The target is a DUF1801 domain-containing protein from Methanobacteriales, whose residues carry no prefix here: MAERVKLDEYLGDYPRDIQILSRKLRDLILDIEPEFDEVIRWNNLTYGRGKMLMAIVIHKKHLNLEFANGRSLVESGFPLEGTGKNLRHLKILTEPDLESDLLRKIIKKIHRNRFK

The starting antibody Fv has heavy (H:) and light (L:) chains, each numbered sequentially: VH: DVQLQESGPSLVKPSQTLSLTCSVTGDSVSGGYWSWIRKFPGNRLEYMGFVDYDGDSFYNPSLKSRISITRDTSKNQYYLDLNSVTTEDTATYYCANEEGDYWGQGTLVTVSA VL: DIVLTQSPATLSVTPGNSVSLSCRASQSILQALHWYQQKSHESPRLLIKYATRLESGIPSRFSGSGSGTDFTLSINSVETEDFGMYFCQQLFSKAETFGGGTKLEIK

Predicted complex (target, then binder):
Amino acid sequence: MAERVKLDEYLGDYPRDIQILSRKLRDLILDIEPEFDEVIRWNNLTYGRGKMLMAIVIHKKHLNLEFANGRSLVESGFPLEGTGKNLRHLKILTEPDLESDLLRKIIKKIHRNRFK
Amino acid sequence: DVQLQESGPSLVKPSQTLSLTCSVTGDSVSGGYWSWIRKFPGNRLEYMGFVDYDGDSFYNPSLKSRISITRDTSKNQYYLDLNSVTTEDTATYYCANEEGDYWGQGTLVTVSA
Amino acid sequence: DIVLTQSPATLSVTPGNSVSLSCRASQSILQALHWYQQKSHESPRLLIKYATRLESGIPSRFSGSGSGTDFTLSINSVETEDFGMYFCQQLFSKAETFGGGTKLEIK
């Protein structure tokens, strides 16, 4: 049974638009992958099963959704940012970014790659 | 079934470099985060740092100028190098995975003239 | 540095009794705290993840509680195999730290 982070406590005094984005992104991830563990690690909301697969990283005016296997996602054609060997991210600026079919596809692809 | 095992010298002279290897089976060092921790006489534990899935490392600030943690994905190993050791570096050295549920057996390294 | 202060330093208990071990953080670490047991000549054994999550294979007499700065490891009905050192670890920061430990010994 996966315990959930108390988001009110974690989000604290972040700006309201950041709180809204964070709650919506977190809800989207868990809607697609309800069995993911949710933890705070290195001050980030972190998701996965046994290993970190994704993290929500809060910035002043946006979020990054980080993907541990991001190179594989780019090789599959997803337009992600980043310069590391594997880690890539997607920038989330506004609520419409969360409604994109692209984001749902990426999260579902991560599930398939984890079990491939 | 993940297993980690430390190897390296048990005796190192002051001012030399302490070099240790962690061999991993049952998981890949190309994924996740792989840590070094040491335990001093008197039961004090110190987190030394990690190497991640990108091959990037983080080091405890107290060790930053002396420590290197690297990996070799083809051998499924990762490494600790600690430069310019003194007798205060005498400790049992452990490798561990990112969740802390798998640790090596530990290797005692004595720094002595 | 996030300092973890464990108390008491030593705790003597008769088997069958229950105990609580304390870990206090110098700043809020939310729930990013692990508990370990270490017996003589053994590696640390993970007991509790993220303050409250019992690790697979650990007896249910162990439990963890707390959030923020004050954390407790509870052992109900201590058994002779439970004697040894107990450490807390924070993972809130990449500069992870451990507490100084509590020695659990037979009274």
């Amino acid at each position: 049974m996966a315990e959930r982070v108390k988001l009110d406590e974690y989000l604290g005094d972040y700006p309201r638009d950041i709180q809204i984005l964070s709650r919506k992104l977190r809800d989207l991830i868990l809607d697609i992958e309800p069995e993911f563990d949710e933890v705070i690690r290195w001050n980030n909301l972190t998701y996965g099963r046994g290993k970190m697969l994704m993290a929500i990283v809060i910035h002043k005016k946006h979020l990054n959704l980080e993907f541990a296997n991001g190179r594989s996602l780019v090789e599959s054609g997803f337009p992600l940012e980043g310069t590391g060997k594997n880690l890539r991210h997607l920038k989330i600026l506004t609520e419409p970014d969360l409604e994109s079919d692209l984001l749902r596809k990426i999260i579902k692809k991560i599930h398939r790659n984890r079990f491939k | 079934d993940v297993q980690l095992q430390e190897s390296g010298p048990s005796l190192v002279k002051p001012s030399q470099t302490l070099s240790l290897t962690c061999s991993v089976t049952g998981d890949s060092v190309s994924g996740g985060y792989w840590s070094w921790i040491r335990k001093f006489p008197g039961n004090r534990l110190e987190y030394m740092g990690f190497v991640d899935y990108d091959g990037d490392s983080f080091y405890n600030p107290s060790l930053k100028s002396r420590i290197s943690i690297t990996r070799d994905t083809s051998k499924n190993q990762y490494y600790l190098d600690l430069n310019s050791v003194t007798t205060e570096d005498t400790a049992t050295y452990y490798c561990a995975n990112e969740e802390g549920d798998y640790w090596g057996q530990g290797t005692l390294v004595t720094v002595s003239a | 540095d996030i300092v973890l202060t464990q108390s008491p330093a030593t705790l003597s208990v008769t088997p069958g009794n229950s105990v609580s071990l304390s870990c206090r953080a110098s700043q809020s670490i939310l729930q990013a705290l692990h508990w370990y047991q270490q017996k003589s000549h053994e590696s640390p054994r993970l007991l509790i993840k993220y303050a409250t999550r019992l690790e697979s294979g650990i007896p249910s007499r162990f439990s963890g509680s707390g959030s923020g700065t004050d954390f407790t490891l509870s052992i109900n009905s201590v058994e002779t195999e439970d004697f040894g050192m107990y450490f807390c670890q924070q993972l809130f920061s990449k500069a992870e730290t451990f507490g100084g430990g509590t020695k659990l010994e037979i009274k």

Every structure and outcome here comes from a computer prediction of the interface, and none has been measured.

What does L:R53K do in round 1? The CDR-L2 arginine lies against E3 and hydrogen-bonds to the backbone of E3 and E38. Predicted affinity falls, so the starting design remains the running best. Lysine only grazes E3 and D37, suggesting that charge alone cannot replace the hydrogen bonds of arginine's broad guanidinium group in this setting.

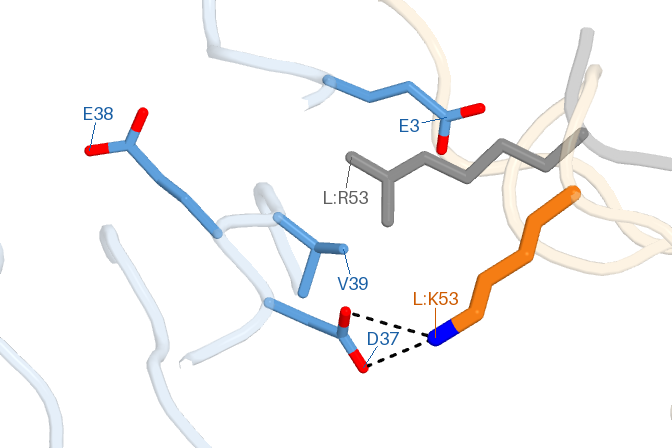
L:R53K is shown near E3, D37 and E38, with the old side chain gray, the new one orange and target residues blue. Each close-up shows one of several predicted models, with close polar atoms joined by dashes; the text goes by what most predictions agree on, which may be fewer bonds.

How does L:L91A fare in round 2? This CDR-L3 leucine holds W42 through a backbone-to-backbone hydrogen bond. Predicted affinity is about unchanged, and the mutation is not kept. Alanine makes the same bond while contacts around R41 shuffle, so the leucine side chain probably contributes little.

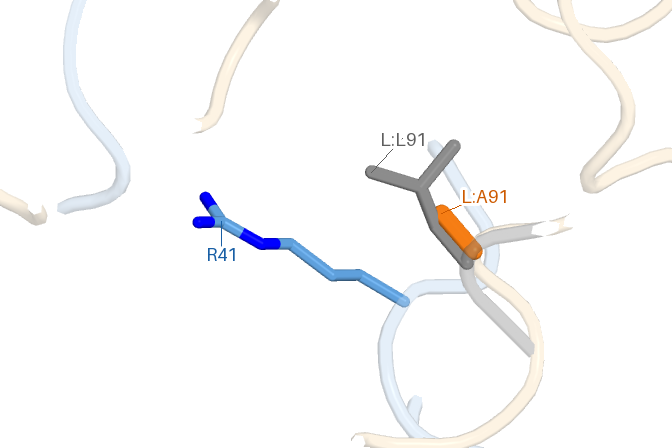
L:L91A is shown beside R41.

What comes of L:Q31N/L:L91F/L:F92K in round 3? L:Q31 in CDR-L1 has no lasting contact, L:L91 bonds to the W42 backbone, and L:F92 rests on I40 and N43 while pairing with the backbone of W42 and N43. The modelled interface improves, making this the running best.

L:N31 hydrogen-bonds to the backbone of E38 and I40, L:F91 lies against V39 and R41, and L:K92 adds a hydrogen bond to N43. The backbone pairing survives, and H:Y33 and H:E99 engage R41. A closer fit along this target strand may explain the gain, though no single mutation can be credited.

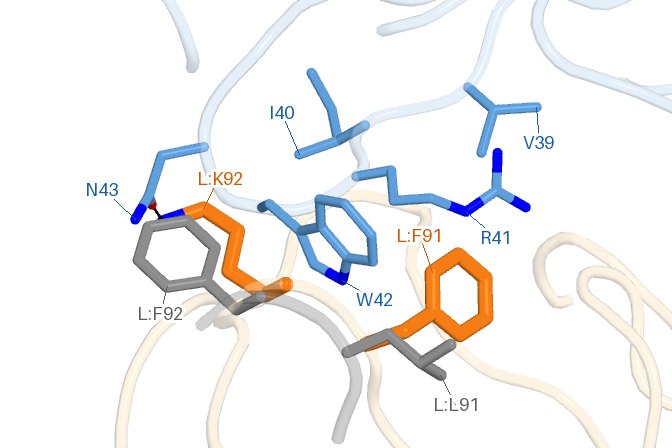
L:F92K and L:L91F are shown with V39, I40, R41, W42 and N43.

Where does H:Y33S/L:F91V/L:S93W lead in round 4? H:Y33 in CDR-H1 hydrogen-bonds to R41 and leans on it and W42, L:F91 covers V39 and R41, and L:S93 just brushes W42. The design comes out far behind in the prediction and is dropped. The antibody cannot be placed reliably, so any explanation is tentative: removing aromatic rings around R41 while adding bulk near W42 may spoil the fit.

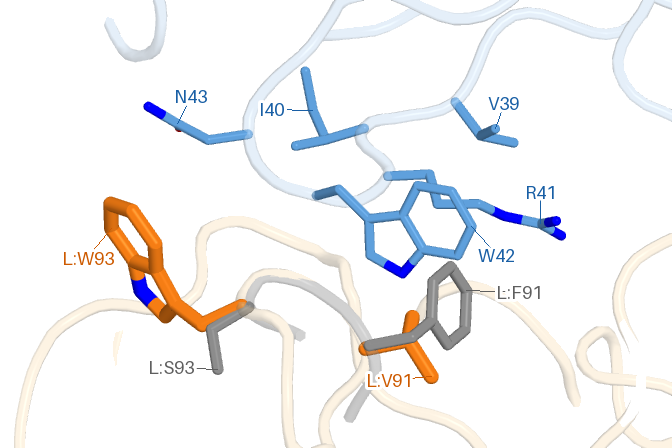
L:F91V and L:S93W are shown with the target stretch from V39 to N43.

What happens with L:N31F/L:T52K in round 5? L:N31 bonds to the backbone of E38 and I40, while L:T52 in CDR-L2 skims A2 and E3. Predicted affinity decreases sharply, and neither mutation is kept. Phenylalanine meets V5 and V39 but has no side-chain group for hydrogen bonding, and lysine hardly reaches E3. H:Y33 also loses R41. The missing asparagine bonds are a plausible cause, although the mutations are not separated.

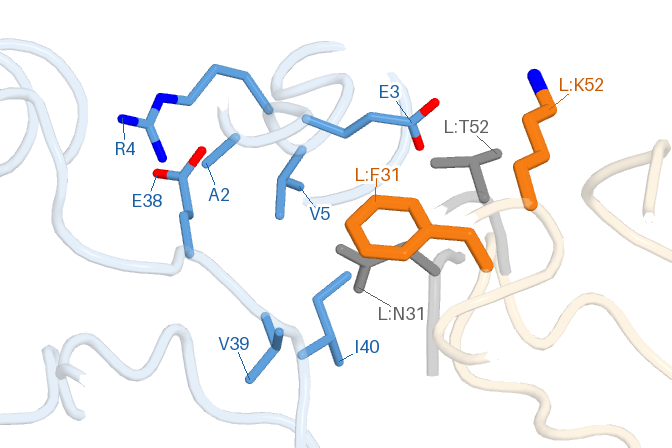
L:N31F and L:T52K are shown near E3, V5, E38, V39 and I40.

How does the reversion L:N31Q/L:K92F compare in round 6? The asparagine holds the E38 and I40 backbone, and the lysine touches I40 and bonds to W42 and N43. The pair is disfavored by the calculation and set aside. Glutamine only brushes E3, perhaps too long to fit where asparagine does, and phenylalanine keeps the backbone pairing without the extra N43 bond. Since L:F91 is still present, it does not appear to deliver round 3's whole gain alone.

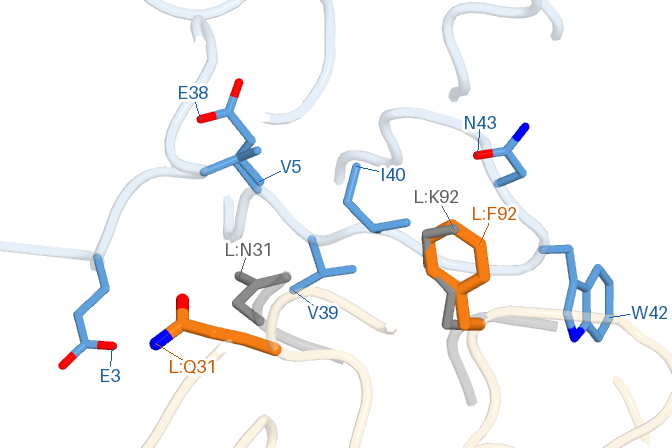
L:K92F and L:N31Q are shown with E3, E38, I40, W42 and N43.

What about H:G31S/H:Y53I/L:A32F in round 7? H:G31 makes a backbone hydrogen bond with K51. H:Y53 in CDR-H2 makes one with N86 and rests against M52, A68 and L87, while L:A32 sits against I40. The modelled interface deteriorates severely, and the running best stands. No dependable arrangement emerges to inspect. A phenyl ring may crowd I40, but either heavy-chain mutation could also be responsible.

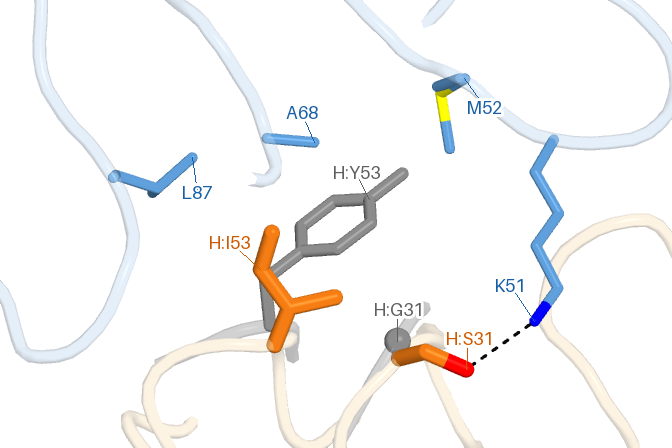
H:Y53I and H:G31S are shown near K51, M52, A68 and L87.

What is the effect of H:S30N/L:A51S in round 8? H:S30 in CDR-H1 is only just within reach of N86, and L:A51 in CDR-L2 makes no persistent contact. Predicted affinity rises, and both mutations enter the running best. H:N30 hydrogen-bonds to N86 through backbone and side chain, while L:S51 stays clear of the target. The longer amide, able to donate and accept hydrogen bonds, is the likelier contributor, though it is not tested alone.

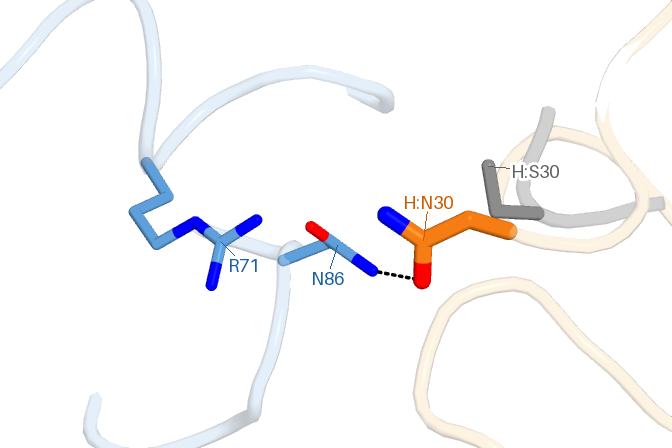
H:S30N is shown with the target's R71 and N86.

How does L:Y50I/L:R53L/L:S93L turn out in round 9? L:Y50 lies across A2, D37 and V39. L:R53 now touches A2 and forms a salt bridge with D37, despite the nearby positive R49, and L:S93 grazes W42. This variant comes out behind in the prediction and is discarded. L:I50 loses A2, L:L53 loses D37, and L:L93 gains almost nothing. Hydrophobic side chains probably suit the acidic D37 region less well.

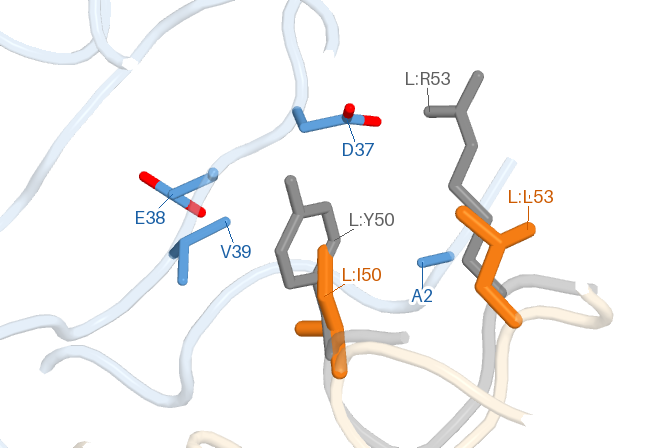
L:Y50I and L:R53L are shown with A2, D37, E38 and V39.

What follows from L:K94D in round 10? The CDR-L3 lysine rests against W42. Predicted affinity decreases, so lysine stays. Aspartate still touches W42, and the contacts offer no clear explanation. A long, positive side chain may suit the electron-rich indole ring better than a short, negative one.

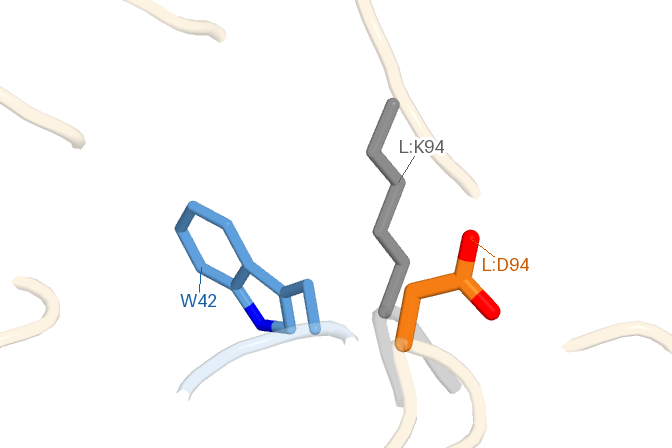
L:K94D is shown beside W42.

Where does H:N30S/L:N31Q/L:F91L leave the design in round 11? H:N30 bonds to N86, L:N31 bonds to the E38 and I40 backbone, and L:F91 covers V39 and R41. These reversions are strongly disfavored by the calculation and are not adopted. Serine keeps only the backbone bond to N86, glutamine turns to E3, and leucine keeps only its backbone bond to W42. L:S28 and L:A32 also lose E9 and I40, respectively, suggesting that CDR-L1 as a whole sits less snugly.

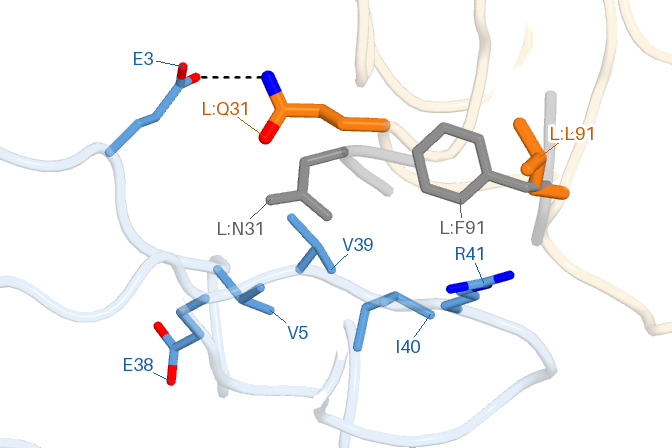
L:F91L and L:N31Q are shown with E3 and the strand from E38 to R41.

What does H:Y33N change in round 12? The tyrosine lies against R41 and W42. The design comes out about level in the prediction, and the running best keeps tyrosine. Asparagine still touches W42, while H:E98 in CDR-H3 picks up both R41 and W42, possibly compensating. The ring appears dispensable here, which cautions against blaming round 4 on its loss alone.

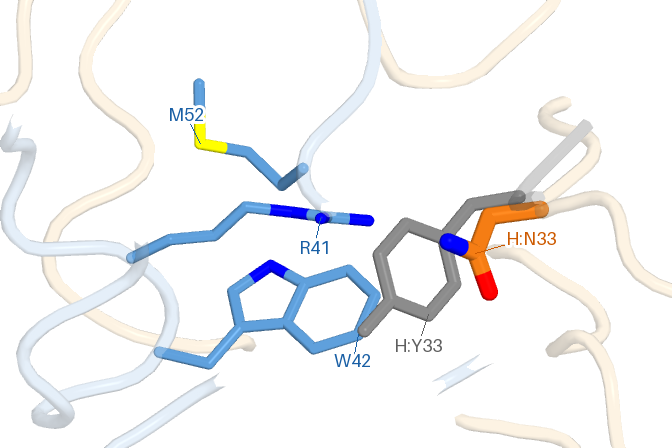
H:Y33N is shown with R41, W42 and M52.

How does H:G31N/L:E96Q perform in round 13? H:G31 now has only a faint contact with K51, and L:E96 in CDR-L3 hydrogen-bonds to W42. The modelled interface deteriorates, and both mutations are left behind. Asparagine merely skims N69, glutamine loses the W42 bond, and H:D54 lets go of L87. Carboxylate may be the better acceptor for tryptophan's ring NH, but replacing glycine could also disturb the heavy-chain loops.

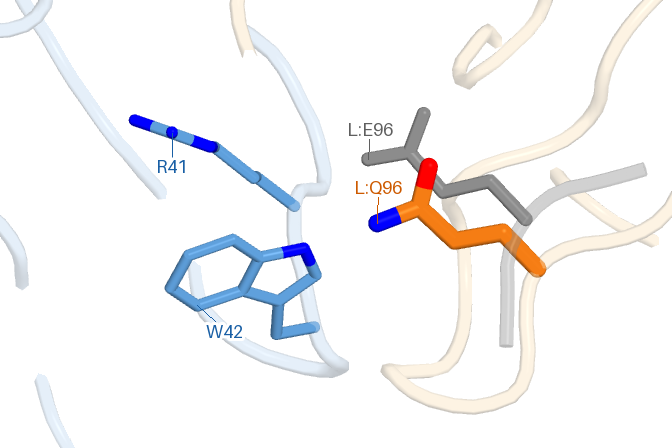
L:E96Q is shown beside R41 and W42.

What results from H:F50W/L:R53K in round 14? H:F50 in CDR-H2 rests on W42, and L:R53 touches A2 and pairs with D37. Predicted affinity holds roughly steady, leaving the running best unchanged. Tryptophan preserves the aromatic contact, and lysine keeps the salt bridge while also reaching M1. Unlike in round 1, this position mainly supplies a charge pair, which lysine can plausibly match, though the mutations might offset each other.

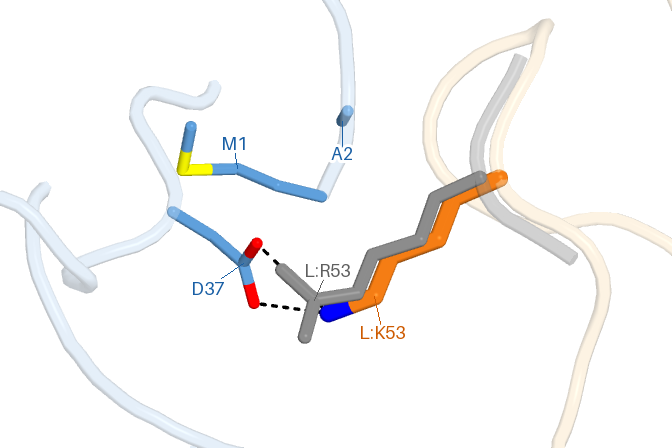
L:R53K is shown with M1, A2 and D37.

What does round 15 show for H:E98D/L:S28A/L:A32P? H:E98 hydrogen-bonds to the M52 backbone, while in CDR-L1, L:S28 bonds to E9 and L:A32 sits against I40. Predicted affinity falls steeply, and the variant is dropped. Aspartate forms a salt bridge with R41, but alanine loses E9, proline scarcely meets I40, and L:N31 loses its bonds to the target backbone. Proline may distort CDR-L1, at a cost the salt bridge cannot repay.

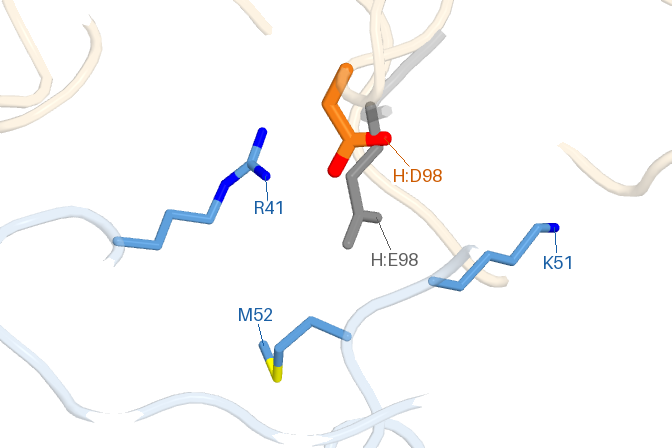
H:E98D is shown with R41, K51 and M52.

How does H:Y53L fare in round 16? The tyrosine contacts A68 and L87 and makes a backbone hydrogen bond with N86. Predicted affinity increases, and leucine joins the running best. It retains those contacts and also nestles against N86, while H:E98 trades M52 for R41 and W42. A compact hydrophobic side chain seems to fit this patch well. The isoleucine of round 7 branches differently and came with other mutations, so it offers no clean comparison.

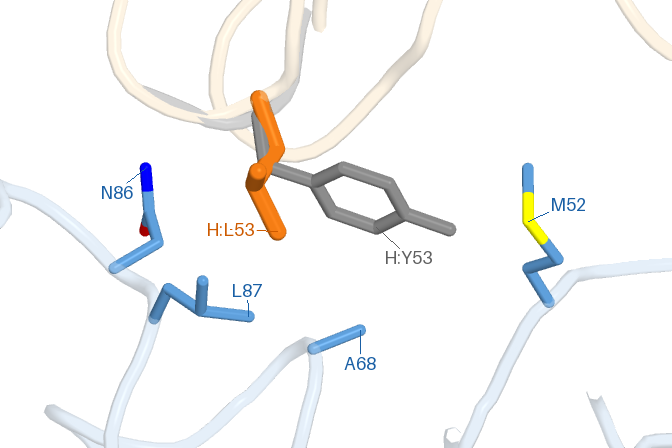
H:Y53L is shown with M52, A68, N86 and L87.

The best design overall carries H:S30N/H:Y53L/L:Q31N/L:A51S/L:L91F/L:F92K and comes out far ahead of the start in the prediction, with a confidently modelled interface: VH: DVQLQESGPSLVKPSQTLSLTCSVTGDSVNGGYWSWIRKFPGNRLEYMGFVDLDGDSFYNPSLKSRISITRDTSKNQYYLDLNSVTTEDTATYYCANEEGDYWGQGTLVTVSA VL: DIVLTQSPATLSVTPGNSVSLSCRASQSILNALHWYQQKSHESPRLLIKYSTRLESGIPSRFSGSGSGTDFTLSINSVETEDFGMYFCQQFKSKAETFGGGTKLEIK

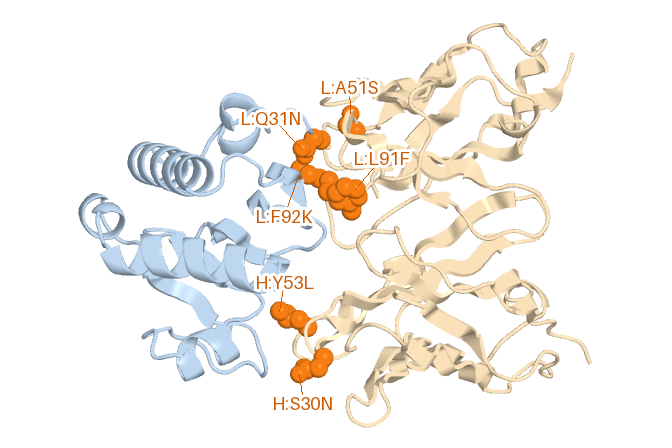
The final complex has the target in pale blue, the binder in pale orange and the side chains that differ from the start as orange spheres.

What does this target want from a binder? The predictions favor a close fit along E38 to N43, with asparagine at L:31 bonding to exposed backbone, a small residue at L:32, and backbone pairing from L:91 and L:92, where phenylalanine and lysine are favored together with that asparagine. Around W42 they favor an aromatic at H:50, lysine at L:94 and glutamate at L:96, with more latitude at H:33. Acidic H:98 and H:99 meet R41, while tyrosine at L:50 and a positive residue at L:53 serve D37. At the loop from G84 to L87, the favored arrangement is an amide at H:30, leucine at H:53, and H:D54 bonding to the backbone.

The predictions argue against aspartate at L:94 and, with less certainty because the mutations came in groups, against larger residues at L:31, bulk or proline at L:32, and aliphatic replacements facing D37.